Substitutions in a minibinder modelled against the TrpR-like protein YerC/YecD

The starting design was a 65-residue minibinder that laid two helices against a largely helical target, the TrpR-like protein YerC/YecD from the Parcubacteria group. All structures and binding effects described here were computed, and only experiment could confirm them.

Target sequence: MPHVSRKKLKKKVFIKIGEKLSDTVAKANSAREVRWIFKELITPTECVMLAKRLAIILMLEKGHSFNTIQRTLKVTPQTIVRFWKITKQSLHKSVIKEISASKTKGDFWQELEKLILLGMSPRGR

Starting binder: EDEDWREELRRQARAMIRVLLRAFREAEESEDSNSEDGREYRMYAGLLAFRVADVYTEVIEEAEQ

The two are predicted to dock like this:
Amino acid sequence: MPHVSRKKLKKKVFIKIGEKLSDTVAKANSAREVRWIFKELITPTECVMLAKRLAIILMLEKGHSFNTIQRTLKVTPQTIVRFWKITKQSLHKSVIKEISASKTKGDFWQELEKLILLGMSPRGR
Amino acid sequence: EDEDWREELRRQARAMIRVLLRAFREAEESEDSNSEDGREYRMYAGLLAFRVADVYTEVIEEAEQ
């Protein structure tokens, strides 16, 4: 493999890992299995940031003001704008739509809040 | 080519997101929906779907460099 760049090799490896992950996700039938997949991909710090980002987006979808979002999630207007732009990406649209339409969104929000508070506390558990 | 690579990434992302969003909906409609396991299933399925969208979008945008 004398001329394969490191960037091109990483792309091929990423596709193969994605195929295996997609197969594993397709076979997932339990909370334990989905939790395992999540923890293999996401560090605790990334999890907190992901939860906060999703919360911003869901609040925007509900029509909350920037001021309310800033106070609730302790973020800057620049951060809100940045994540609002992400909602225009094709891959994100279906995810946001499905979660926003959830019949159990109150429970989903409660779980998100726990993750966010974990990141705001030095030992948030 | 880079365009073929990007289209393959999009295909993988959509396939995974579709499965995870199905899991999200099924967990919501399950008789176990209010159990700790059911709430975790729904939350992690939703968060993982969102993370897949994030990661694949970032990689696709880097491939355009």
């Amino acid at each position: 493999m004398p001329h394969v760049s490191r960037k091109k090799l990483k792309k091929k490896v990423f596709i193969k890992i994605g195929e295996k992950l997609s197969d594993t996700v397709a076979k997932a039938n339990s909370a334990r299995e989905v939790r395992w997949i999540f923890k293999e991909l996401i560090t605790p710090t990334e999890c907190v940031m992901l939860a906060k980002r999703l919360a911003i987006i869901l609040m925007l979808e509900k029509g909350h003001s920037f001021n309310t979002i800033q106070r609730t999630l302790k973020v800057t207007p620049q951060t809100i704008v940045r994540f609002w732009k992400i909602t225009k990406q094709s891959l994100h649209k279906s995810v946001i739509k499905e979660i926003s339409a959830s019949k159990t969104k109150g429970d989903f929000w409660q779980e998100l809040e726990k993750l966010i508070l974990l990141g705001m506390s030095p030992r948030g558990r | 080519e880079d365009e073929d690579w990007r289209e393959e990434l999009r295909r993988q992302a959509r396939a995974m997101i579709r499965v995870l969003l199905r899991a999200f909906r099924e967990a919501e409609e399950s008789e176990d929906s209010n159990s700790e396991d059911g709430r975790e299933y729904r939350m992690y399925a939703g968060l993982l779907a969102f993370r897949v969208a994030d990661v694949y979008t970032e990689v696709i945008e880097e491939a355009e460099q």

The binder's first helix ran from target Lys11 and Ile15, past Val25, to Glu98 and Thr104. Its second helix presented nonpolar side chains to target Phe38, Leu50, Leu54 and Val95, flanked by salt bridges to Arg35, Glu46, Arg53 and Glu111. Each variant carried substitutions in the binder and was compared with the incumbent, the best design up to that point.

1. F50S likely disfavored complex formation, and heavily so. Phe50, in the second helix, had nestled among target Leu50, Arg53, Leu54, Ile57, His92 and Val95, whereas the variant could not be reliably placed. A small, polar serine presumably left this mostly hydrophobic pocket unfilled.

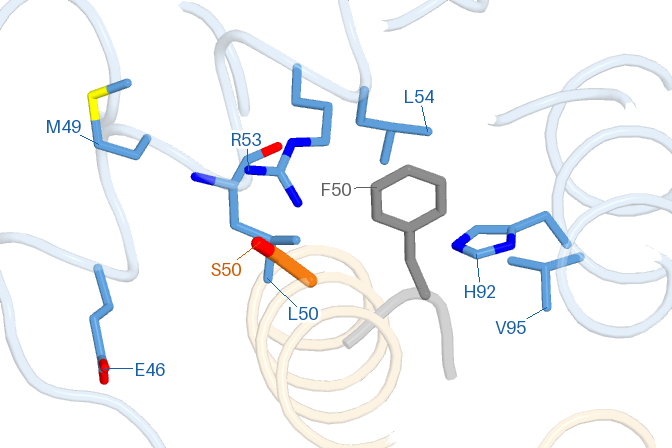
F50S laid onto the earlier design's pose near target Leu50, Leu54, His92 and Val95, with the old side chain gray, the new one orange and target residues blue. The close-ups each come from a single predicted structure, whose polar contacts are dashed; the text goes by what most predictions agree on, which may be fewer bonds.

2. In the calculations, L20G, F24V and E29W together appeared to compromise binding severely. In the first helix, Leu20 had rested on target Val25, Phe24 had met Ile99, Ser102 and Phe108, and Glu29 had only grazed Lys103. No dependable binding mode emerged. Shrinking two nonpolar side chains may have been responsible, and glycine also tends to destabilize helices.

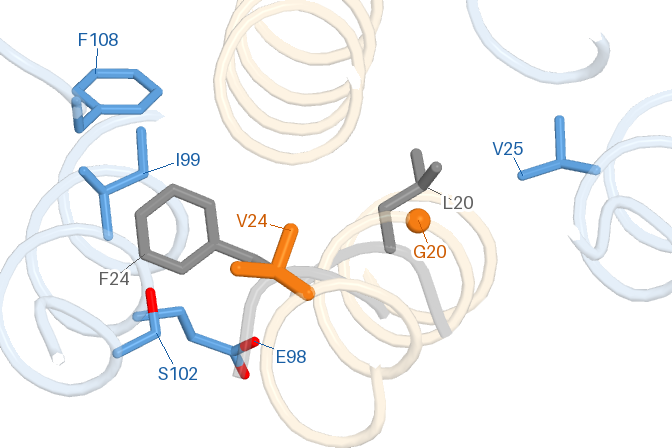
F24V and L20G with target Val25, Ile99, Ser102 and Phe108.

3. With L21F, A45T and Y56I, the binder was predicted to hold the target far less firmly. Binder Leu21 had contacted target Val95 and Glu98, Ala45 had brushed Val34, and Tyr56 had lain against Phe14. The variant's placement was uncertain, and the loss could not be assigned to any single change.

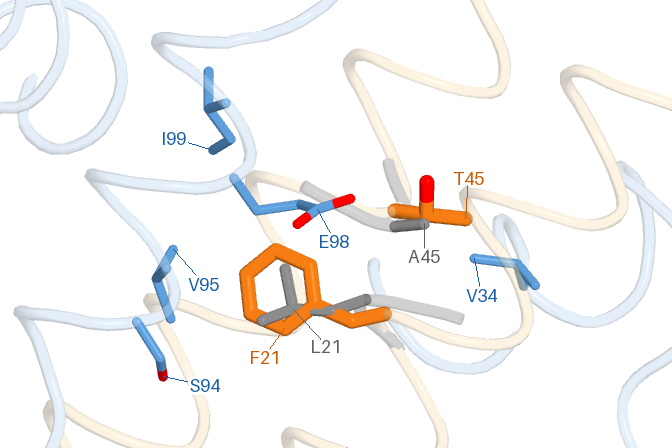
L21F and A45T laid onto the earlier design's pose, near target Val34, Val95 and Glu98.

4. Bearing A23K and R51K, the binder was expected to bind more strongly. Ala23 had made no lasting contact, whereas Lys23 reached from the first helix to lie against target Val25 and hydrogen-bond to the backbone of Val25 and Ala28. Lys51 kept the arginine's contacts with target Ile42 and Leu50 but lost its salt bridge to Glu46. The new backbone bonds seemed the likelier benefit, although neither substitution was tested alone. Both were carried forward.

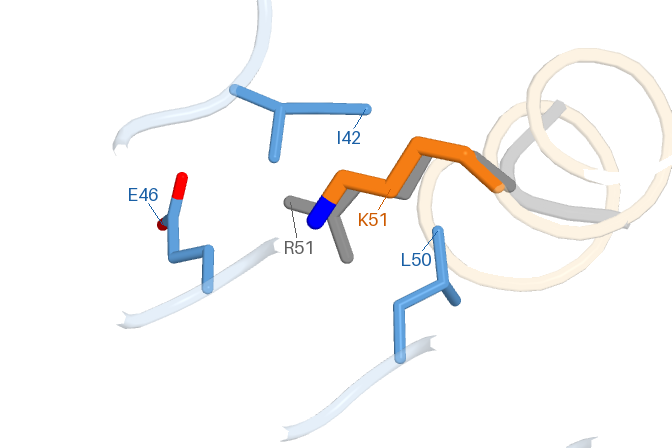
R51K with target Ile42, Glu46 and Leu50.

5. The variant with A13G, L47A and L48F was predicted to be much less able to bind, and its position on the target was unresolved. Ala13 had touched target Leu91. In the second helix, Leu47 had sat among target Phe38, Leu50 and Leu112, and Leu48 against Ile37 and Phe38. Trimming one leucine and enlarging its neighbor plausibly spoiled the fit around Phe38.

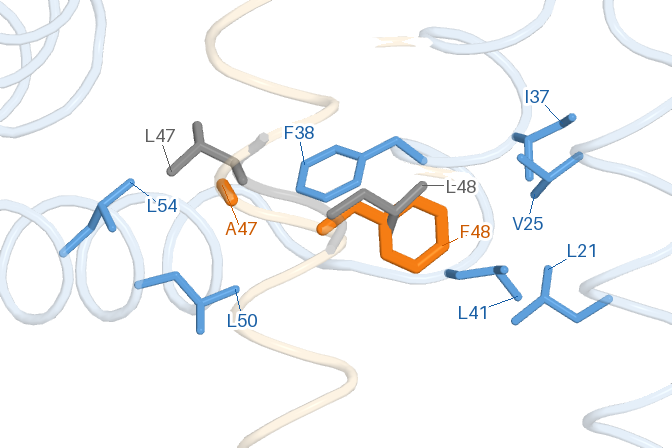
L48F and L47A with target Ile37, Phe38, Leu41, Leu50 and Leu54.

6. Predicted affinity for the variant with R25K and A49L went down sharply. Arg25 had formed a salt bridge with target Glu98, which Lys25 did not maintain. Leu49 touched target Val95 as the alanine had, but binder Leu21 lost its own contact there, suggesting that the larger side chain crowded the site.

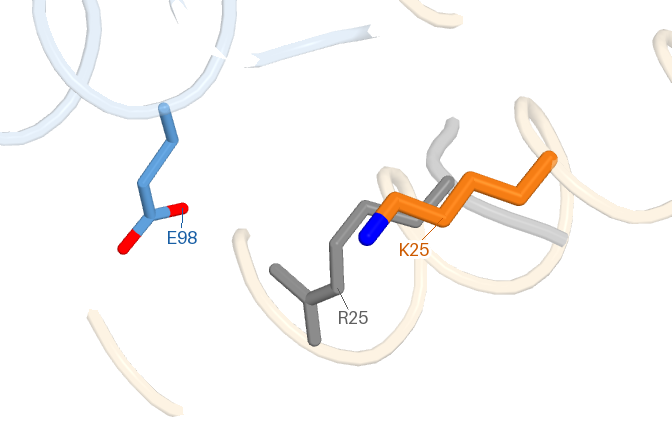
R25K with target Glu98.

7. W5Y likely favored complex formation. Near the start of the first helix, Tyr5 lay against target Lys11 and Ile15, just as the tryptophan had. Either ring can cover such aliphatic surfaces, and the contacts did not explain the gain. Tyr5 was retained in the new incumbent.

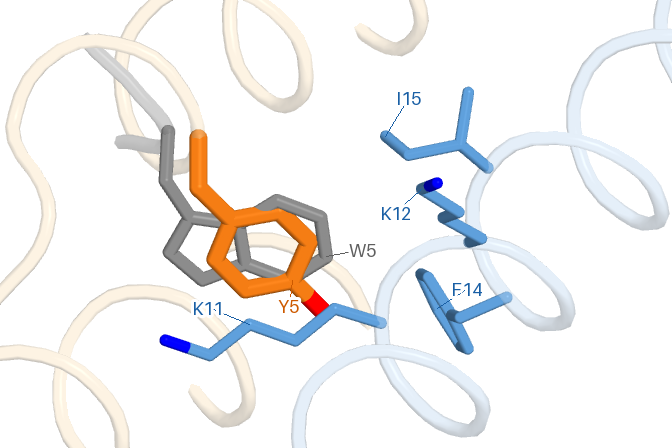
W5Y with target Lys11, Phe14 and Ile15.

8. Computationally, R25K with Y41H appeared to be about neutral, and the incumbent stayed. His41 preserved the tyrosine's contacts with target Ser30, Ala31 and Val34, while Lys25 gave up the salt bridge and scarcely reached Glu98. Unless His41 compensated, that bridge was dispensable, which pointed to A49L as the main liability in variant 6.

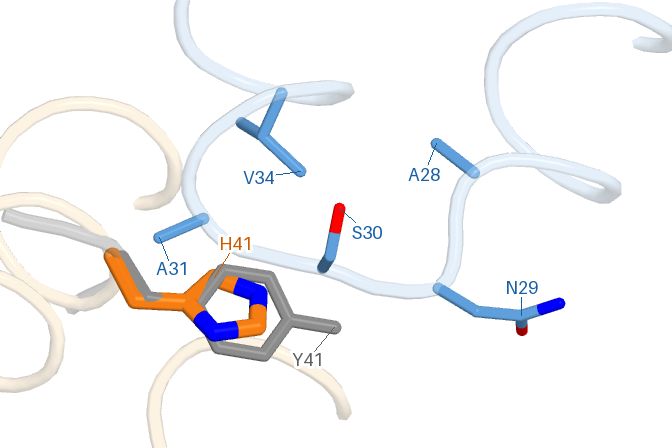
Y41H with target Ser30, Ala31 and Val34.

9. With L21I, F50Y and Y56L, the binder was predicted to grip the target much less firmly, and no credible complex was obtained. Binder Leu21 had adjoined target Ser94, Val95 and Glu98, and Tyr56 had covered Phe14. Tyr50 would add a hydroxyl to the largely nonpolar pocket around target Leu54 and Ile57, a possible cost, though the other changes may also have mattered.

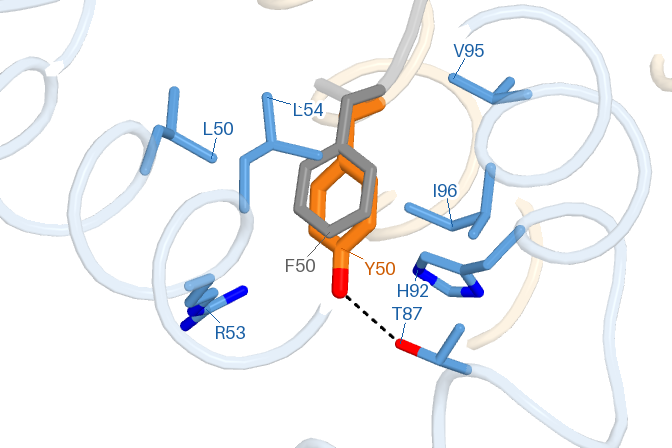
F50Y with target Leu50, Arg53, Leu54, His92 and Val95.

10. Bearing A13R, K23N and L47N, the binder was expected to bind far more weakly, with no well-defined pose. Arginine brought bulk and charge beside target Leu91, and Asn23 was probably too short to reproduce the lysine's backbone bonds. Asn47 put a polar amide where leucine had met target Phe38, Leu50 and Leu112. Any of these could have contributed.

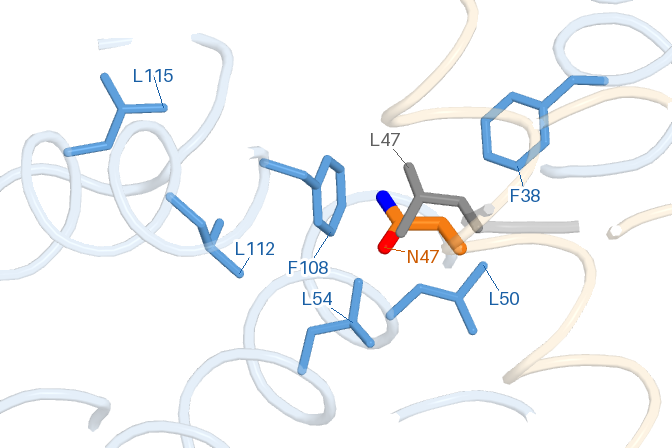
L47N with target Phe38, Leu50, Leu54 and Leu112.

11. The variant with Q12Y, E40Q and L47F was modelled as far less able to bind, and could not be positioned with certainty. Gln12 had hydrogen-bonded to the backbone of target Ile15 and lain over Gly18, while Glu40 had paired with Arg35. The substitutions removed that amide and that charge, and placed a rigid ring in the Leu47 site beside target Phe38. Their effects were inseparable.

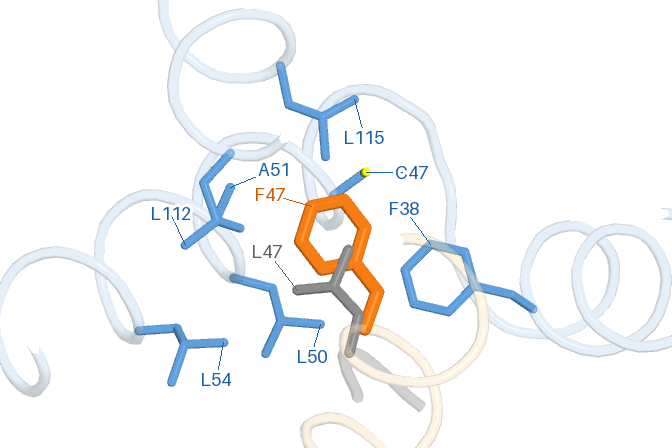
L47F laid onto the earlier design's pose, near target Phe38, Leu50, Leu54 and Leu112.

12. Predicted affinity for the variant with R42Y, Y44F and I60V fell steeply, and the model settled on no trustworthy arrangement. Arg42 had hydrogen-bonded to target Thr104 and formed a salt bridge with Asp107, which tyrosine cannot do. Tyr44 had contacted target Val34, Arg35 and Phe38, and Ile60 had only skimmed Leu91. Losing the arginine was the most drastic chemical change and a plausible cause.

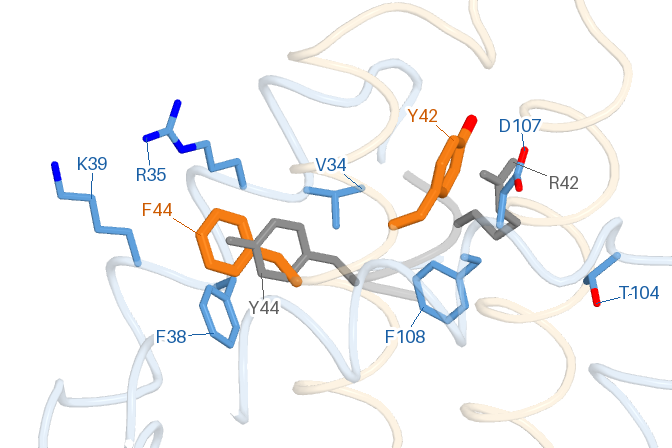
Y44F and R42Y with target Arg35, Phe38, Thr104 and Asp107.

13. E8V, Y41F and L47Y together likely disfavored complex formation. Val8 still touched target Ile15 and removed a negative charge near Glu19, while Phe41 kept the tyrosine's contacts and added Asn29. Tyr47 retained target Phe38 and Leu112 and exchanged Leu50 for Leu54, Phe108 and Leu115. A ring could thus be accommodated there, perhaps at the price of burying a hydroxyl, but the wider contacts brought no net predicted benefit.

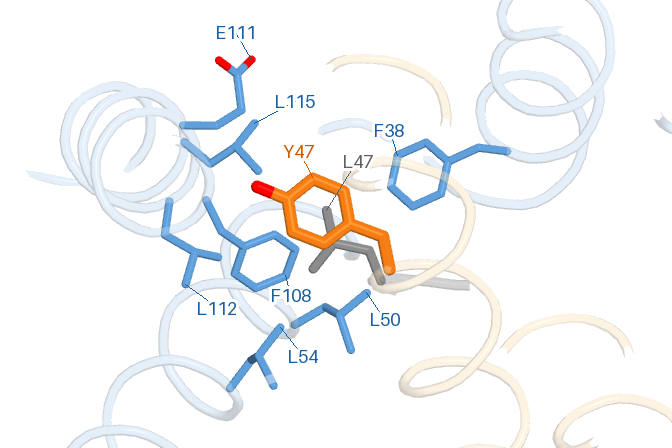
L47Y with target Phe38, Leu54, Phe108, Leu112 and Leu115.

14. In the calculations, L9V appeared to leave binding essentially unchanged. Leu9, in the first helix, had touched target Phe14 and Ile15, whereas the shorter valine reached only Phe14. The lost contact apparently mattered little, and the incumbent kept its leucine.

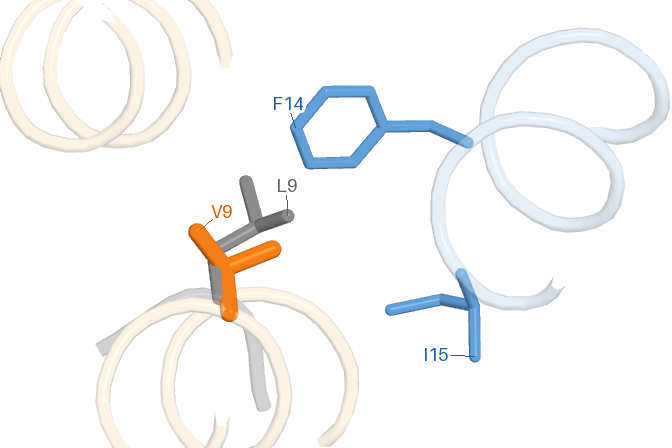
L9V with target Phe14 and Ile15.

15. With Q12F, A13Y and M43R, the binder was predicted to hold the target far more loosely, in no reliable orientation. Bulky rings replaced Gln12, over target Gly18, and Ala13, beside Leu91, where the helices may have left little room. Arg43 introduced a charge where methionine had lain among target Phe108, Glu111 and Leu115, another possible cost.

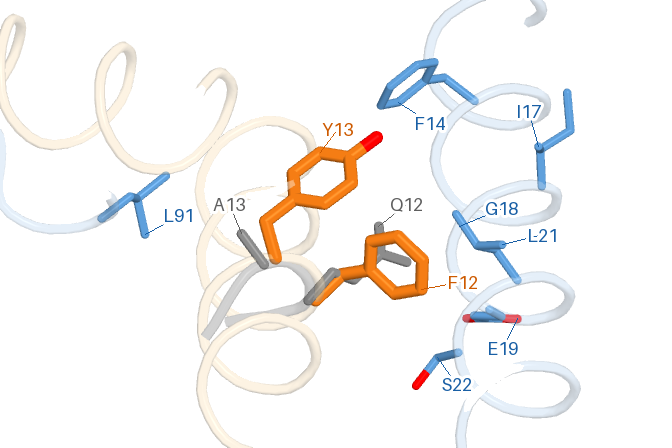
Q12F and A13Y laid onto the earlier design's pose, near target Phe14, Gly18 and Leu91.

16. Bearing M16F, Y44M and G46I, the binder was expected to bind more strongly. Phe16 kept the methionine's contacts with target Leu21 and Ser22 and extended to Val25. Met44 stayed against target Arg35 and Phe38 but relinquished Val34. Gly46 had hardly touched the target, whereas Ile46 met Leu54 and Ile99, probably filling a hydrophobic gap with a residue less disruptive to the helix. All three were carried forward, their separate contributions unknown.

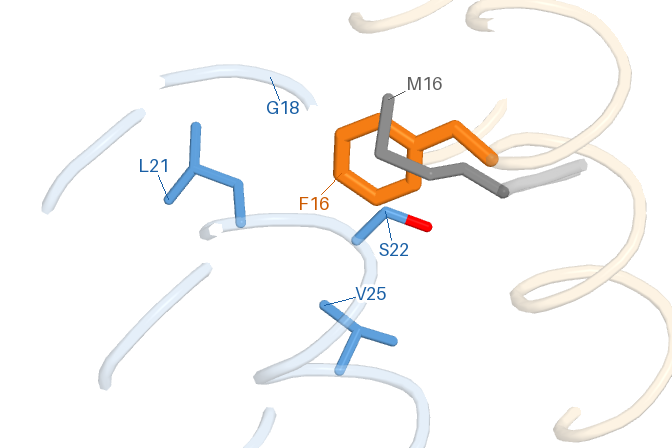
M16F with target Gly18, Leu21, Ser22 and Val25.

17. The variant with A13G, N34H and Y41V was predicted to be better able to bind. In the binder's loop, Asn34 had merely brushed target Asp107, whereas His34 hydrogen-bonded to it and leaned on Thr104, a possible source of the gain. Val41 retained target Ala31 and Val34 but not Ser30, and Gly13 made only faint contact with Leu91. All three entered the incumbent. That glycine was tolerated here suggested that the leucine substitutions had caused the loss in variant 5.

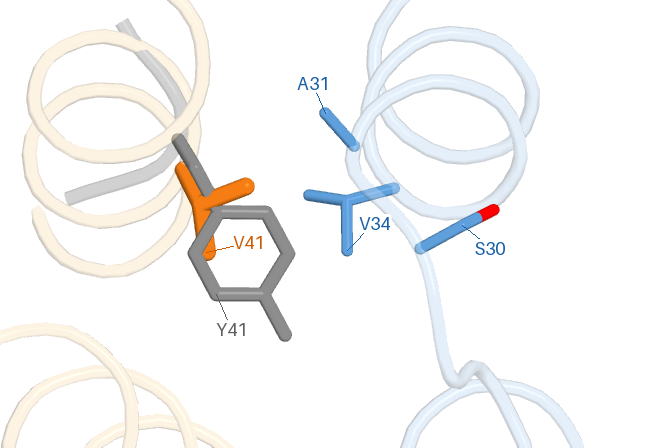
Y41V with target Ser30, Ala31 and Val34.

18. Predicted affinity for the variant with L9R, K23P and E28N dropped markedly. Lys23 had by now been hydrogen-bonding to the backbone of target Ala26 and Ala28, and Glu28 to Ser102, Lys103 and Thr104. Neither replacement kept a stable contact, and proline may also have distorted the first helix. Arg9 left target Phe14 and only grazed Ile15, while binder Asp2 and Tyr5 lost their contacts, suggesting that this end of the helix had shifted.

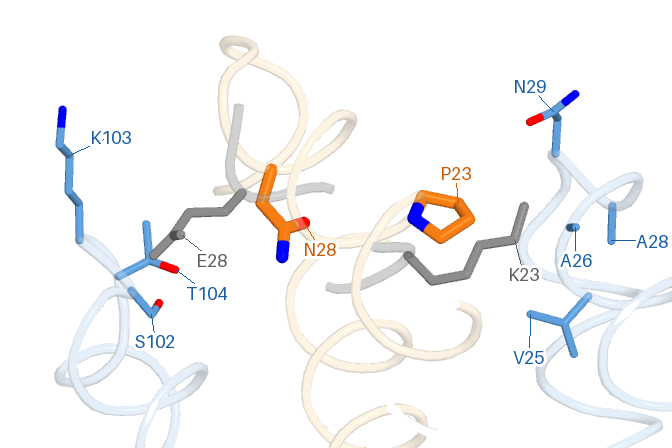
E28N and K23P with target Val25, Ala26, Ala28, Ser102, Lys103 and Thr104.

The best design overall was variant 17, which combined W5Y, A13G, M16F, A23K, N34H, Y41V, Y44M, G46I and R51K. It was predicted to bind far better than the starting design, with a confidently modelled interface in which Lys51 did form a salt bridge to target Glu46.

Final binder: EDEDYREELRRQGRAFIRVLLRKFREAEESEDSHSEDGREVRMMAILLAFKVADVYTEVIEEAEQ

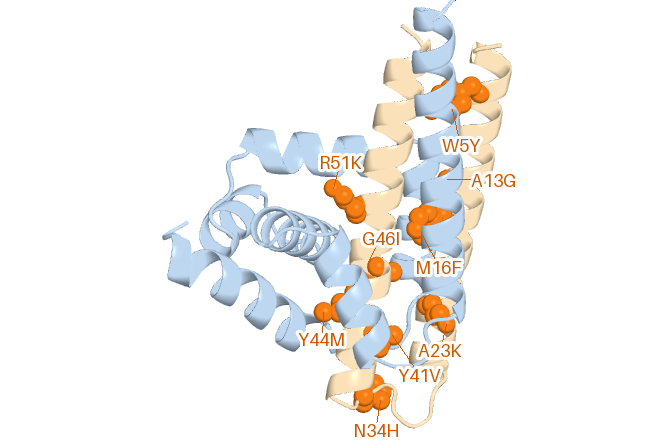
The final complex, with the target pale blue, the binder pale orange and side chains that differ from the start as orange spheres.

For this target, the predictions favored a hydrophobic core on the binder's second helix: phenylalanine at position 50 and isoleucine at 46 against target Leu54, Val95 and Ile99, with leucines at 47 and 48 against Phe38. On the first helix, they favored Phe16 and Leu20 against target Val25, Phe24 against Phe108, and tyrosine over tryptophan at position 5. Around this core, the preferred designs offered hydrogen bonds from Gln12 and Lys23 to the target's backbone, and from Glu28, His34 and Arg42 to its loop at Ser102 to Asp107. Binder positions 9, 25 and 41 appeared more forgiving.

The predictions argued most directly against serine at binder position 50. They also discouraged replacing Leu47, placing bulky side chains at 12, 13 or 49, and removing the polar contacts at 23, 28 or 42, although those inferences rested on variants with several substitutions at once.